Changing a minibinder against acetyl-coenzyme A synthetase

The target is acetyl-coenzyme A synthetase: MGRKDDVIKSSGYRIGPFEVESALLEHEAVLEAAITGVPDPIRGQIVKATIVLKAGYLPSDALKREIQNHVKRVTAPYKYPRLIDFTESLPKTASGKIRRAALR

The starting binder is: SKAAIEAYGENHPAEEVLPELIDIYAPRVESLEKVSDKKLLEEFKLFRSAFNRMVILADYYKRKGADPKVLKRFKKLHKRFKKLEKRYKKRQ

Predicted starting complex, target first:
Amino acid sequence: MGRKDDVIKSSGYRIGPFEVESALLEHEAVLEAAITGVPDPIRGQIVKATIVLKAGYLPSDALKREIQNHVKRVTAPYKYPRLIDFTESLPKTASGKIRRAALR
Amino acid sequence: SKAAIEAYGENHPAEEVLPELIDIYAPRVESLEKVSDKKLLEEFKLFRSAFNRMVILADYYKRKGADPKVLKRFKKLHKRFKKLEKRYKKRQ
């Protein structure tokens, strides 16, 4: 499977999901993260992050903004997740891989 | 589609959306103005699709009476984009 097939095309830029996921994992609150592209009528696609928080952190709009600002700062203003869902666990296959189709 | 873009514009104010899109696209226009024709041929088509969706949206906002200051910023960027598009078509 080539990197081209995983690319998110947003706002005329090509965004690698791994780069955004790596930036998310740098944030102290983030235990696990999965990045998907979802359709958007203006930008083509937008970046969606599905995040499992570490113990001691609670979902909030303030935390979403903090995580978004972190990614914007360490990557670029067009790469941050415009949608964030917090979840208790990421859906996984029998082999333990994240089922990204389930997150769209 | 044009209909989906206009529905987006109906639900999102011009003064929030257009400045953000301009801020994201302006550096891309500036970068593409500086690249070789070979690089422009490689990169422009994807960018053109994205930019043209903003053009449709801006036209919708103009028809709905959006603030001329916001539209003026868009028009300036659109002129620069058109020069890139002309350069791209020459090299195609």

Every structure and every shift in binding described here comes from computation, not measurement.

1. What happens if we change the binder's leucine 21 to asparagine and arginine 28 to lysine? Result: computed binding goes down sharply. In the starting design, Leu21 rests against target Ile42 and Arg28 against target Tyr13, but the variant cannot be placed reliably. Polar asparagine may be a poor partner for isoleucine, though the changes are not tested separately.

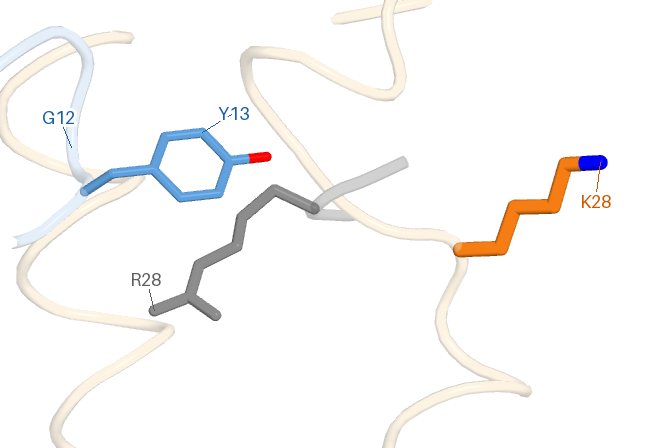
Arginine 28 (gray) to lysine (orange), overlaid on the earlier pose, with target Gly12 and Tyr13 in blue. Throughout, dashed lines are the polar contacts of just the one model drawn; the discussion ignores those that don't recur across predictions.

2. What about leucine 21 to tyrosine and arginine 28 to histidine? Result: the pair is predicted to be deleterious. No dependable pose emerges. Rigid rings may fit against target Ile42 and Tyr13 less readily than the flexible side chains they replace.

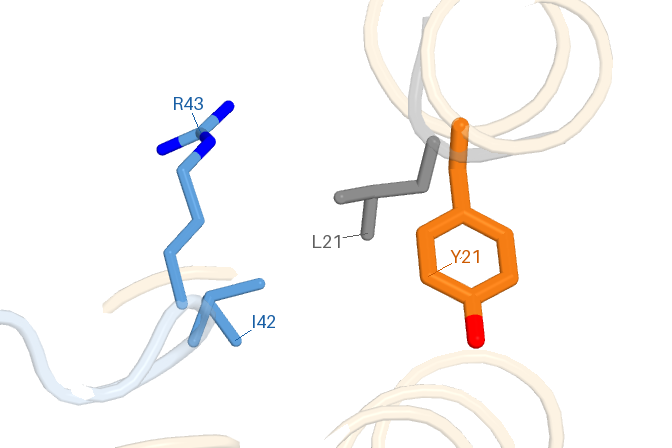
Leucine 21 to tyrosine, with target Ile42 and Arg43.

3. Suppose we change arginine 28 to lysine and leucine 57 to alanine? Result: this is predicted to be neutral, so the start remains the running best. Lys28 keeps the contact with target Tyr13 without arginine's close approach to the similarly charged target Arg14. The short Ala57 hardly reaches target Ile42, which leucine lay against. A gain and a loss may be cancelling.

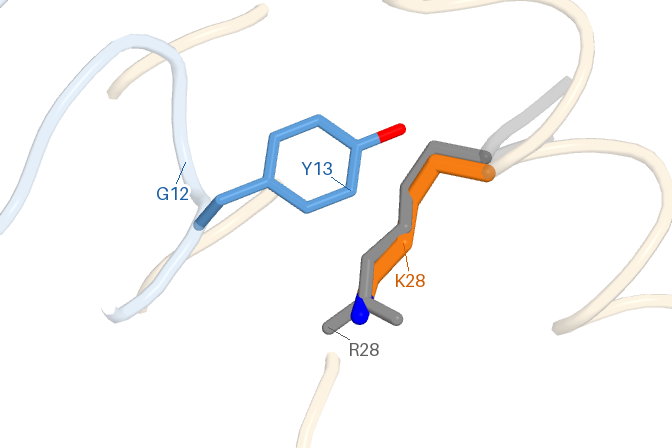
Arginine 28 to lysine, with target Gly12 and Tyr13.

4. And arginine 28 to lysine with alanine 58 to valine? Result: computed binding goes up, and both changes are carried forward. Lys28 again lies against target Tyr13 and clear of Arg14, while neither residue at binder position 58 makes lasting contact. Binder Ala4 and Ile24 gain contacts with target Pro41 and Pro77 respectively, as binder Tyr8 leaves Pro41 and binder Leu21 leaves target Ile42. Reduced repulsion may help, but so may an indirect effect of valine.

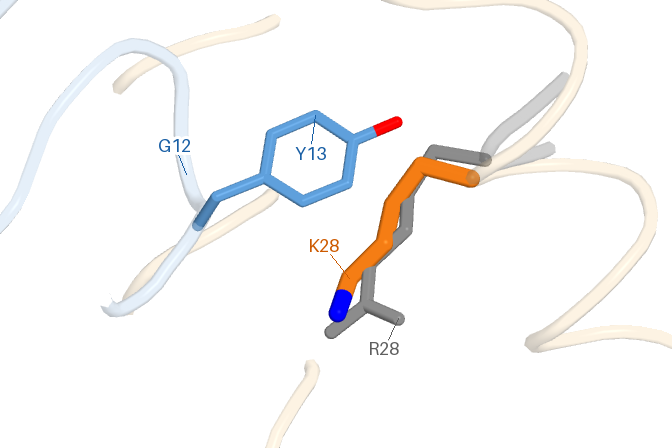
Arginine 28 to lysine, beside target Gly12 and Tyr13.

5. What does arginine 53 to glutamate do? Result: it is predicted to be deleterious. Glu53 still touches target Ile42 but loses arginine's hydrogen bond to that residue's backbone. This plausibly explains the drop, since a charged glutamate side chain cannot donate such a bond. Binder Ile5 also leaves Ile42, and new contacts from binder Ala4 to Ile42 and binder Tyr8 to target Asp40 do not compensate.

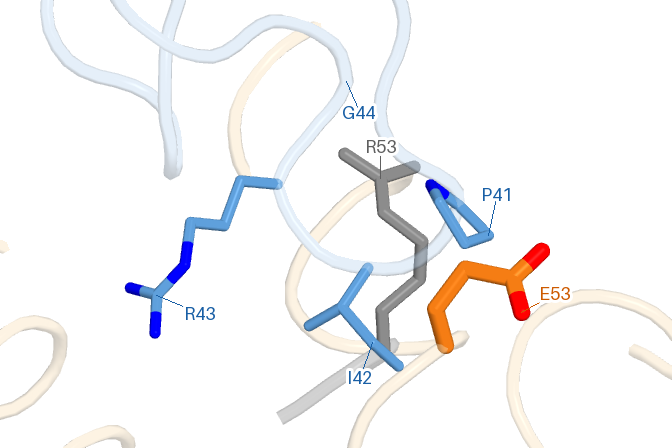
Arginine 53 to glutamate, with target Pro41, Ile42, Arg43 and Gly44.

6. How do isoleucine 5 to tyrosine and leucine 46 to asparagine fare? Result: computed binding falls steeply, leaving no reliable pose. In the running best, Ile5 meets target Ile42, and Leu46 lies across target Lys9, Gly12 and Arg14. Tyrosine may crowd the first patch, or asparagine may offer too little nonpolar surface to the second.

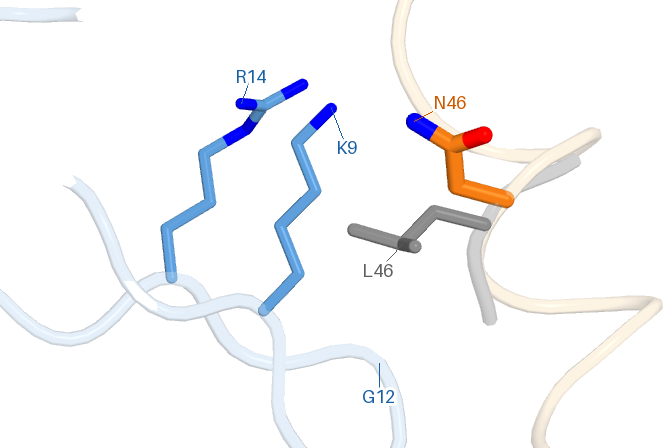
Leucine 46 to asparagine, with target Lys9, Gly12 and Arg14.

7. What follows from isoleucine 5 to glutamate and leucine 57 to methionine? Result: the prediction is strongly deleterious, and the binder's position becomes uncertain. Both original residues touch target Ile42, from the binder's first and third helices. Putting a charge against that hydrophobic side chain could be costly, although methionine may contribute too.

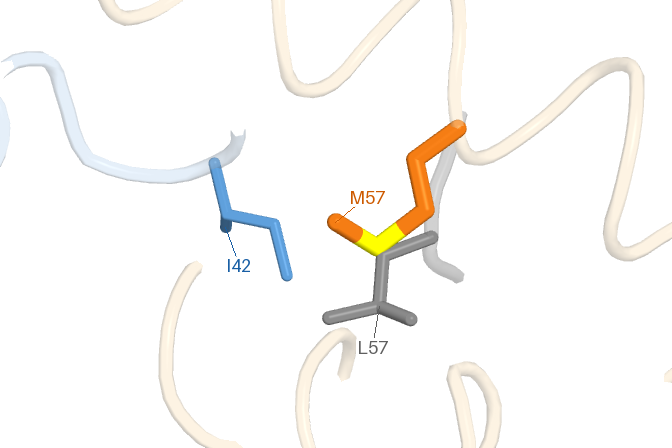
Leucine 57 to methionine, with target Ile42.

8. What would you expect from tyrosine 25 to lysine and alanine 50 to tyrosine? Result: computed binding goes far down. Binder Tyr25 and Ala50 both sit against target Ser11, and the variant finds no convincing placement. There may be little room for a ring at position 50, or lysine may bury a charge.

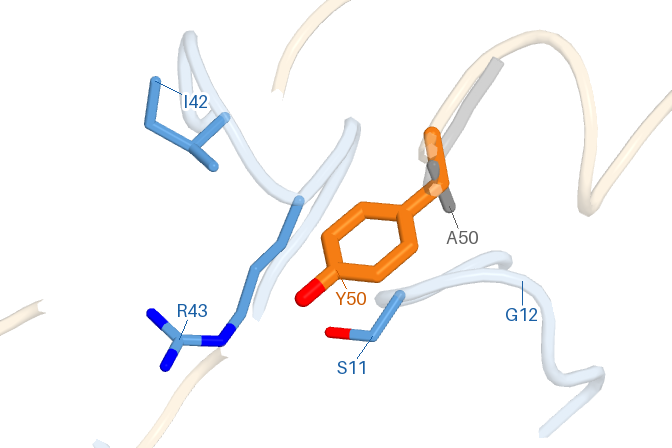
Alanine 50 to tyrosine, with target Ser11, Gly12, Ile42 and Arg43.

9. What about isoleucine 5 to tryptophan alone? Result: this is predicted to be strongly deleterious. Ile5 touches target Ile42, whereas the variant has no trustworthy pose. Together with the tyrosine and glutamate variants, this suggests that the position needs a compact shape as well as nonpolar character.

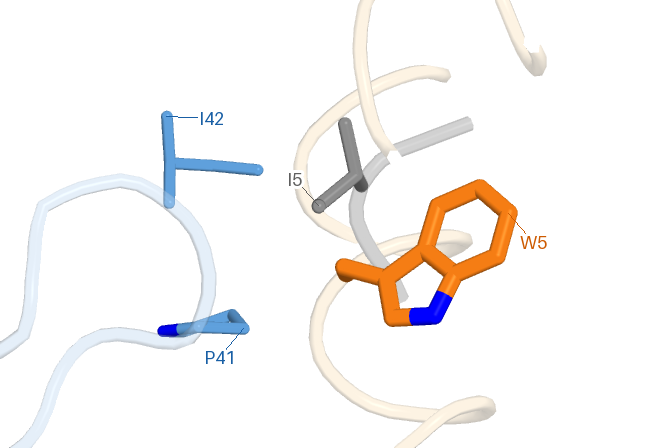
Isoleucine 5 to tryptophan, with target Pro41 and Ile42.

10. Suppose we change isoleucine 24 to histidine and leucine 46 to valine? Result: computed binding drops greatly, and the complex is unresolved. Binder Ile24 makes a backbone hydrogen bond with target Tyr13 and nestles against target Tyr13, Pro77 and Tyr78. Histidine may be too polar for those rings, and valine too short to span target Lys9, Gly12 and Arg14.

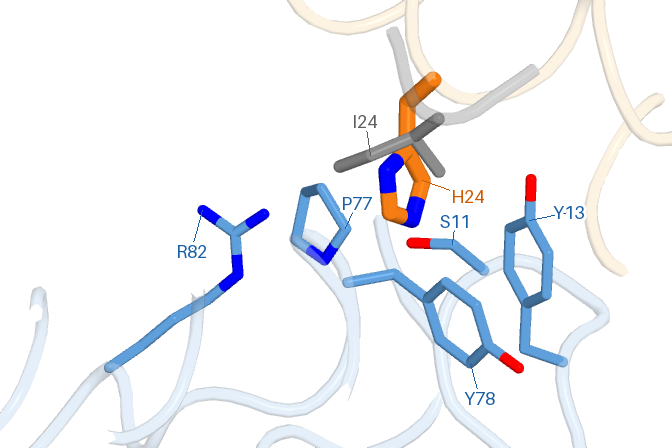
Isoleucine 24 to histidine, with target Tyr13, Pro77 and Tyr78.

11. How about glutamate 20 to arginine with isoleucine 24 to leucine? Result: the pair is predicted to be highly deleterious, with no dependable pose. Binder Glu20 forms a salt bridge with target Arg82 and a hydrogen bond with target Tyr80. Arginine would likely turn that attraction into repulsion, while leucine's different branching might disturb the fit against target Tyr13.

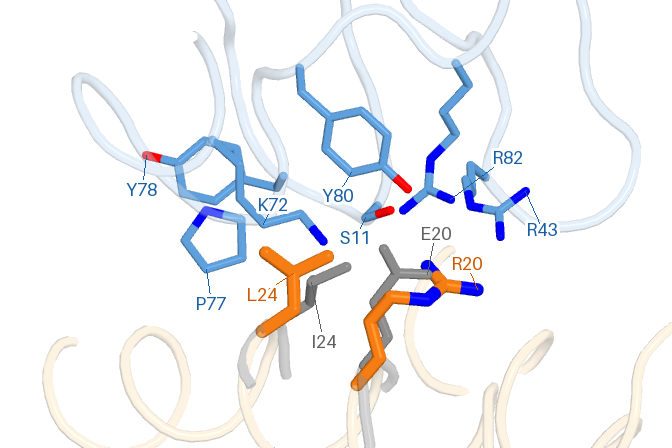
Glutamate 20 to arginine and isoleucine 24 to leucine, overlaid on the earlier pose, with target Arg43, Tyr78, Tyr80 and Arg82.

12. What does proline 27 to alanine do? Result: it is predicted to be beneficial, and the variant becomes the running best. Either residue only grazes target Tyr13. Binder Tyr8 regains target Pro41 but loses its hydrogen bond to target Arg43, and binder Ala4 and Ile24 lose target Pro41 and Pro77 respectively. These contacts do not explain the gain. Alanine may simply suit the binder's second helix better, since proline cannot donate a backbone hydrogen bond.

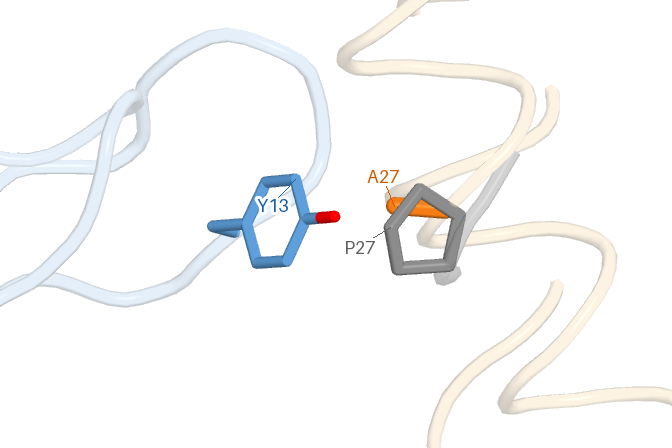
Proline 27 to alanine, with target Tyr13.

13. What if we change lysine 28 to glutamate and glutamate 43 to glutamine? Result: computed binding goes down sharply, and no pose is reliable. Binder Lys28 lies against target Tyr13 and makes a backbone hydrogen bond with it, while binder Glu43 forms a salt bridge with target Arg14. Losing that charge pair is a plausible cause, but the reversal at position 28 could also matter.

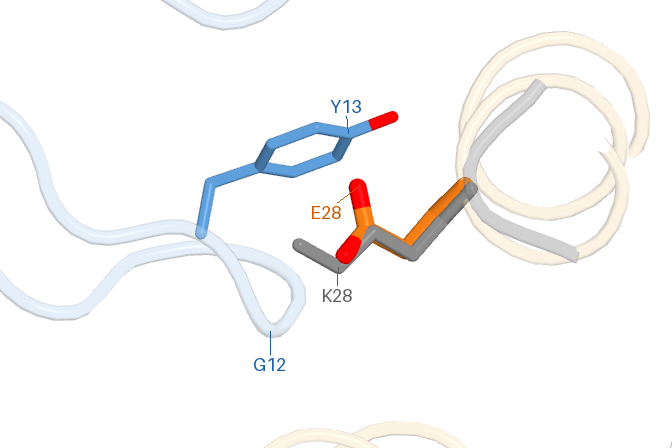
Lysine 28 to glutamate, overlaid on the earlier pose, with target Gly12 and Tyr13.

14. And glutamate 20 to methionine with leucine 46 to methionine? Result: these are predicted to be strongly deleterious, leaving the placement uncertain. Binder Glu20 now pairs with target Arg43 and Arg82 and hydrogen-bonds to target Tyr80, a network that uncharged methionine is unlikely to sustain. The second methionine may also fit less snugly than Leu46 over target Gly12.

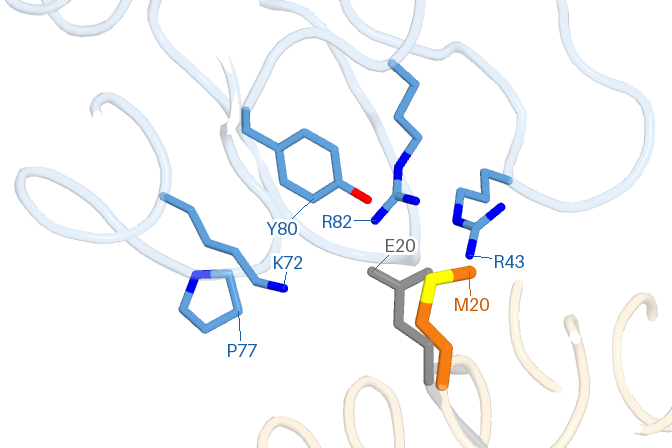
Glutamate 20 to methionine, overlaid on the earlier pose, with target Arg43, Tyr80 and Arg82.

15. How do tyrosine 25 to phenylalanine and methionine 54 to leucine fare? Result: computed binding rises, and both changes are kept. Phe25 meets target Ser11 as tyrosine did, and binder position 54 has no persistent target contact before or after. The contacts leave the gain unexplained, though shedding a hydroxyl or improving the binder's internal packing could account for it.

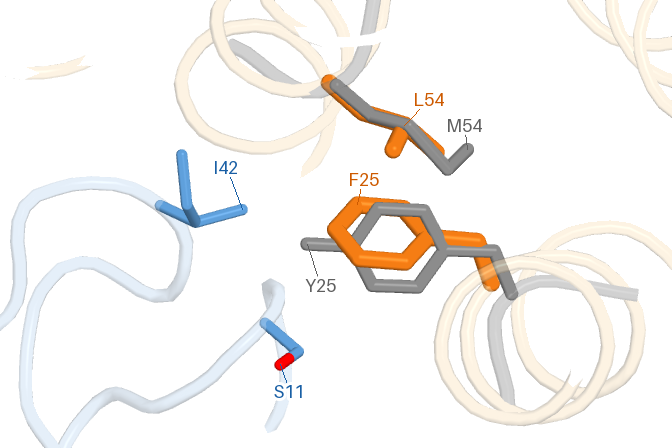
Tyrosine 25 to phenylalanine and methionine 54 to leucine, with target Ser11 and Ile42.

16. What comes of leucine 21 to phenylalanine and glutamate 43 to tryptophan? Result: the variant is predicted to be strongly deleterious. Phe21 touches target Ile42 and Arg43, as Leu21 does in the running best. Trp43, however, loses the salt bridge and only brushes target Arg14, which also parts from binder Leu46. Disruption around Arg14 seems the likelier cause, despite a new hydrogen bond from binder Lys28 to the backbone of target Gly12.

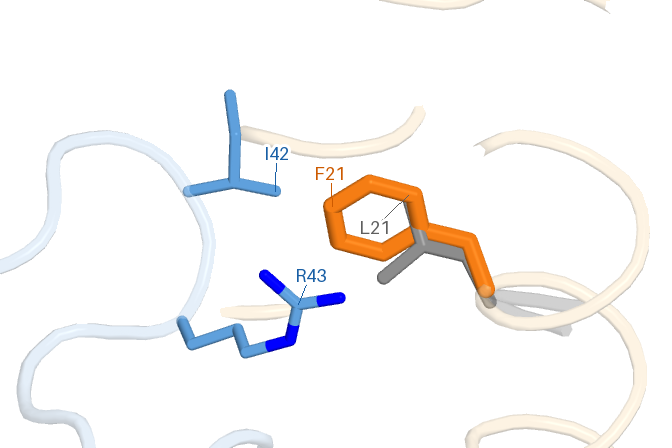
Leucine 21 to phenylalanine, with target Ile42 and Arg43.

The overall best is variant 15, which carries Phe25, Ala27, Lys28, Leu54 and Val58. Its computed binding is far above that of the start, and its interface is modelled with confidence.

Its sequence is: SKAAIEAYGENHPAEEVLPELIDIFAAKVESLEKVSDKKLLEEFKLFRSAFNRLVILVDYYKRKGADPKVLKRFKKLHKRFKKLEKRYKKRQ

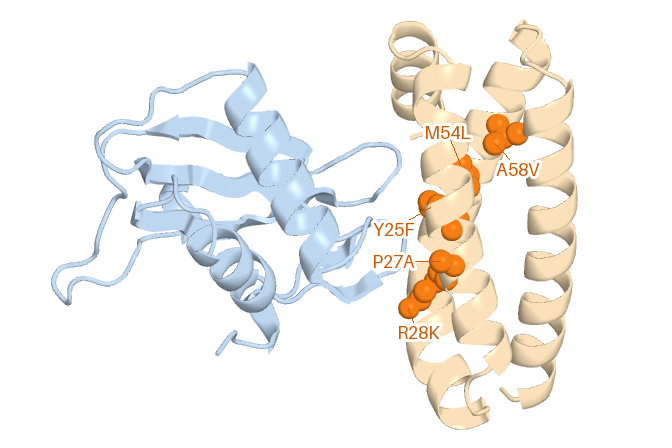
The whole final complex, with the target pale blue, the binder pale orange and side chains that differ from the start as orange spheres.

What, then, does this target want? The predictions favor medium-sized hydrophobic side chains around target Ile42, supplied by binder Ile5, Leu21 and Leu57, with Tyr8 alongside and Arg53 donating a hydrogen bond to the target backbone. They favor acidic partners for the target's arginines: binder Glu20 for Arg43 and Arg82, and binder Glu43 for Arg14. They also favor keeping binder Ile24 and Lys28 against target Tyr13, the aromatic Phe25 and small Ala50 against target Ser11, and the nonpolar Leu46 over target Gly12, with alanine preferred to proline at binder position 27.

Single changes argue against tryptophan at binder position 5 and glutamate at 53. Paired changes suggest, less firmly, avoiding loss of the binder's acids at 20 and 43, polar replacements at 21, 24 and 46, and bulk at 50.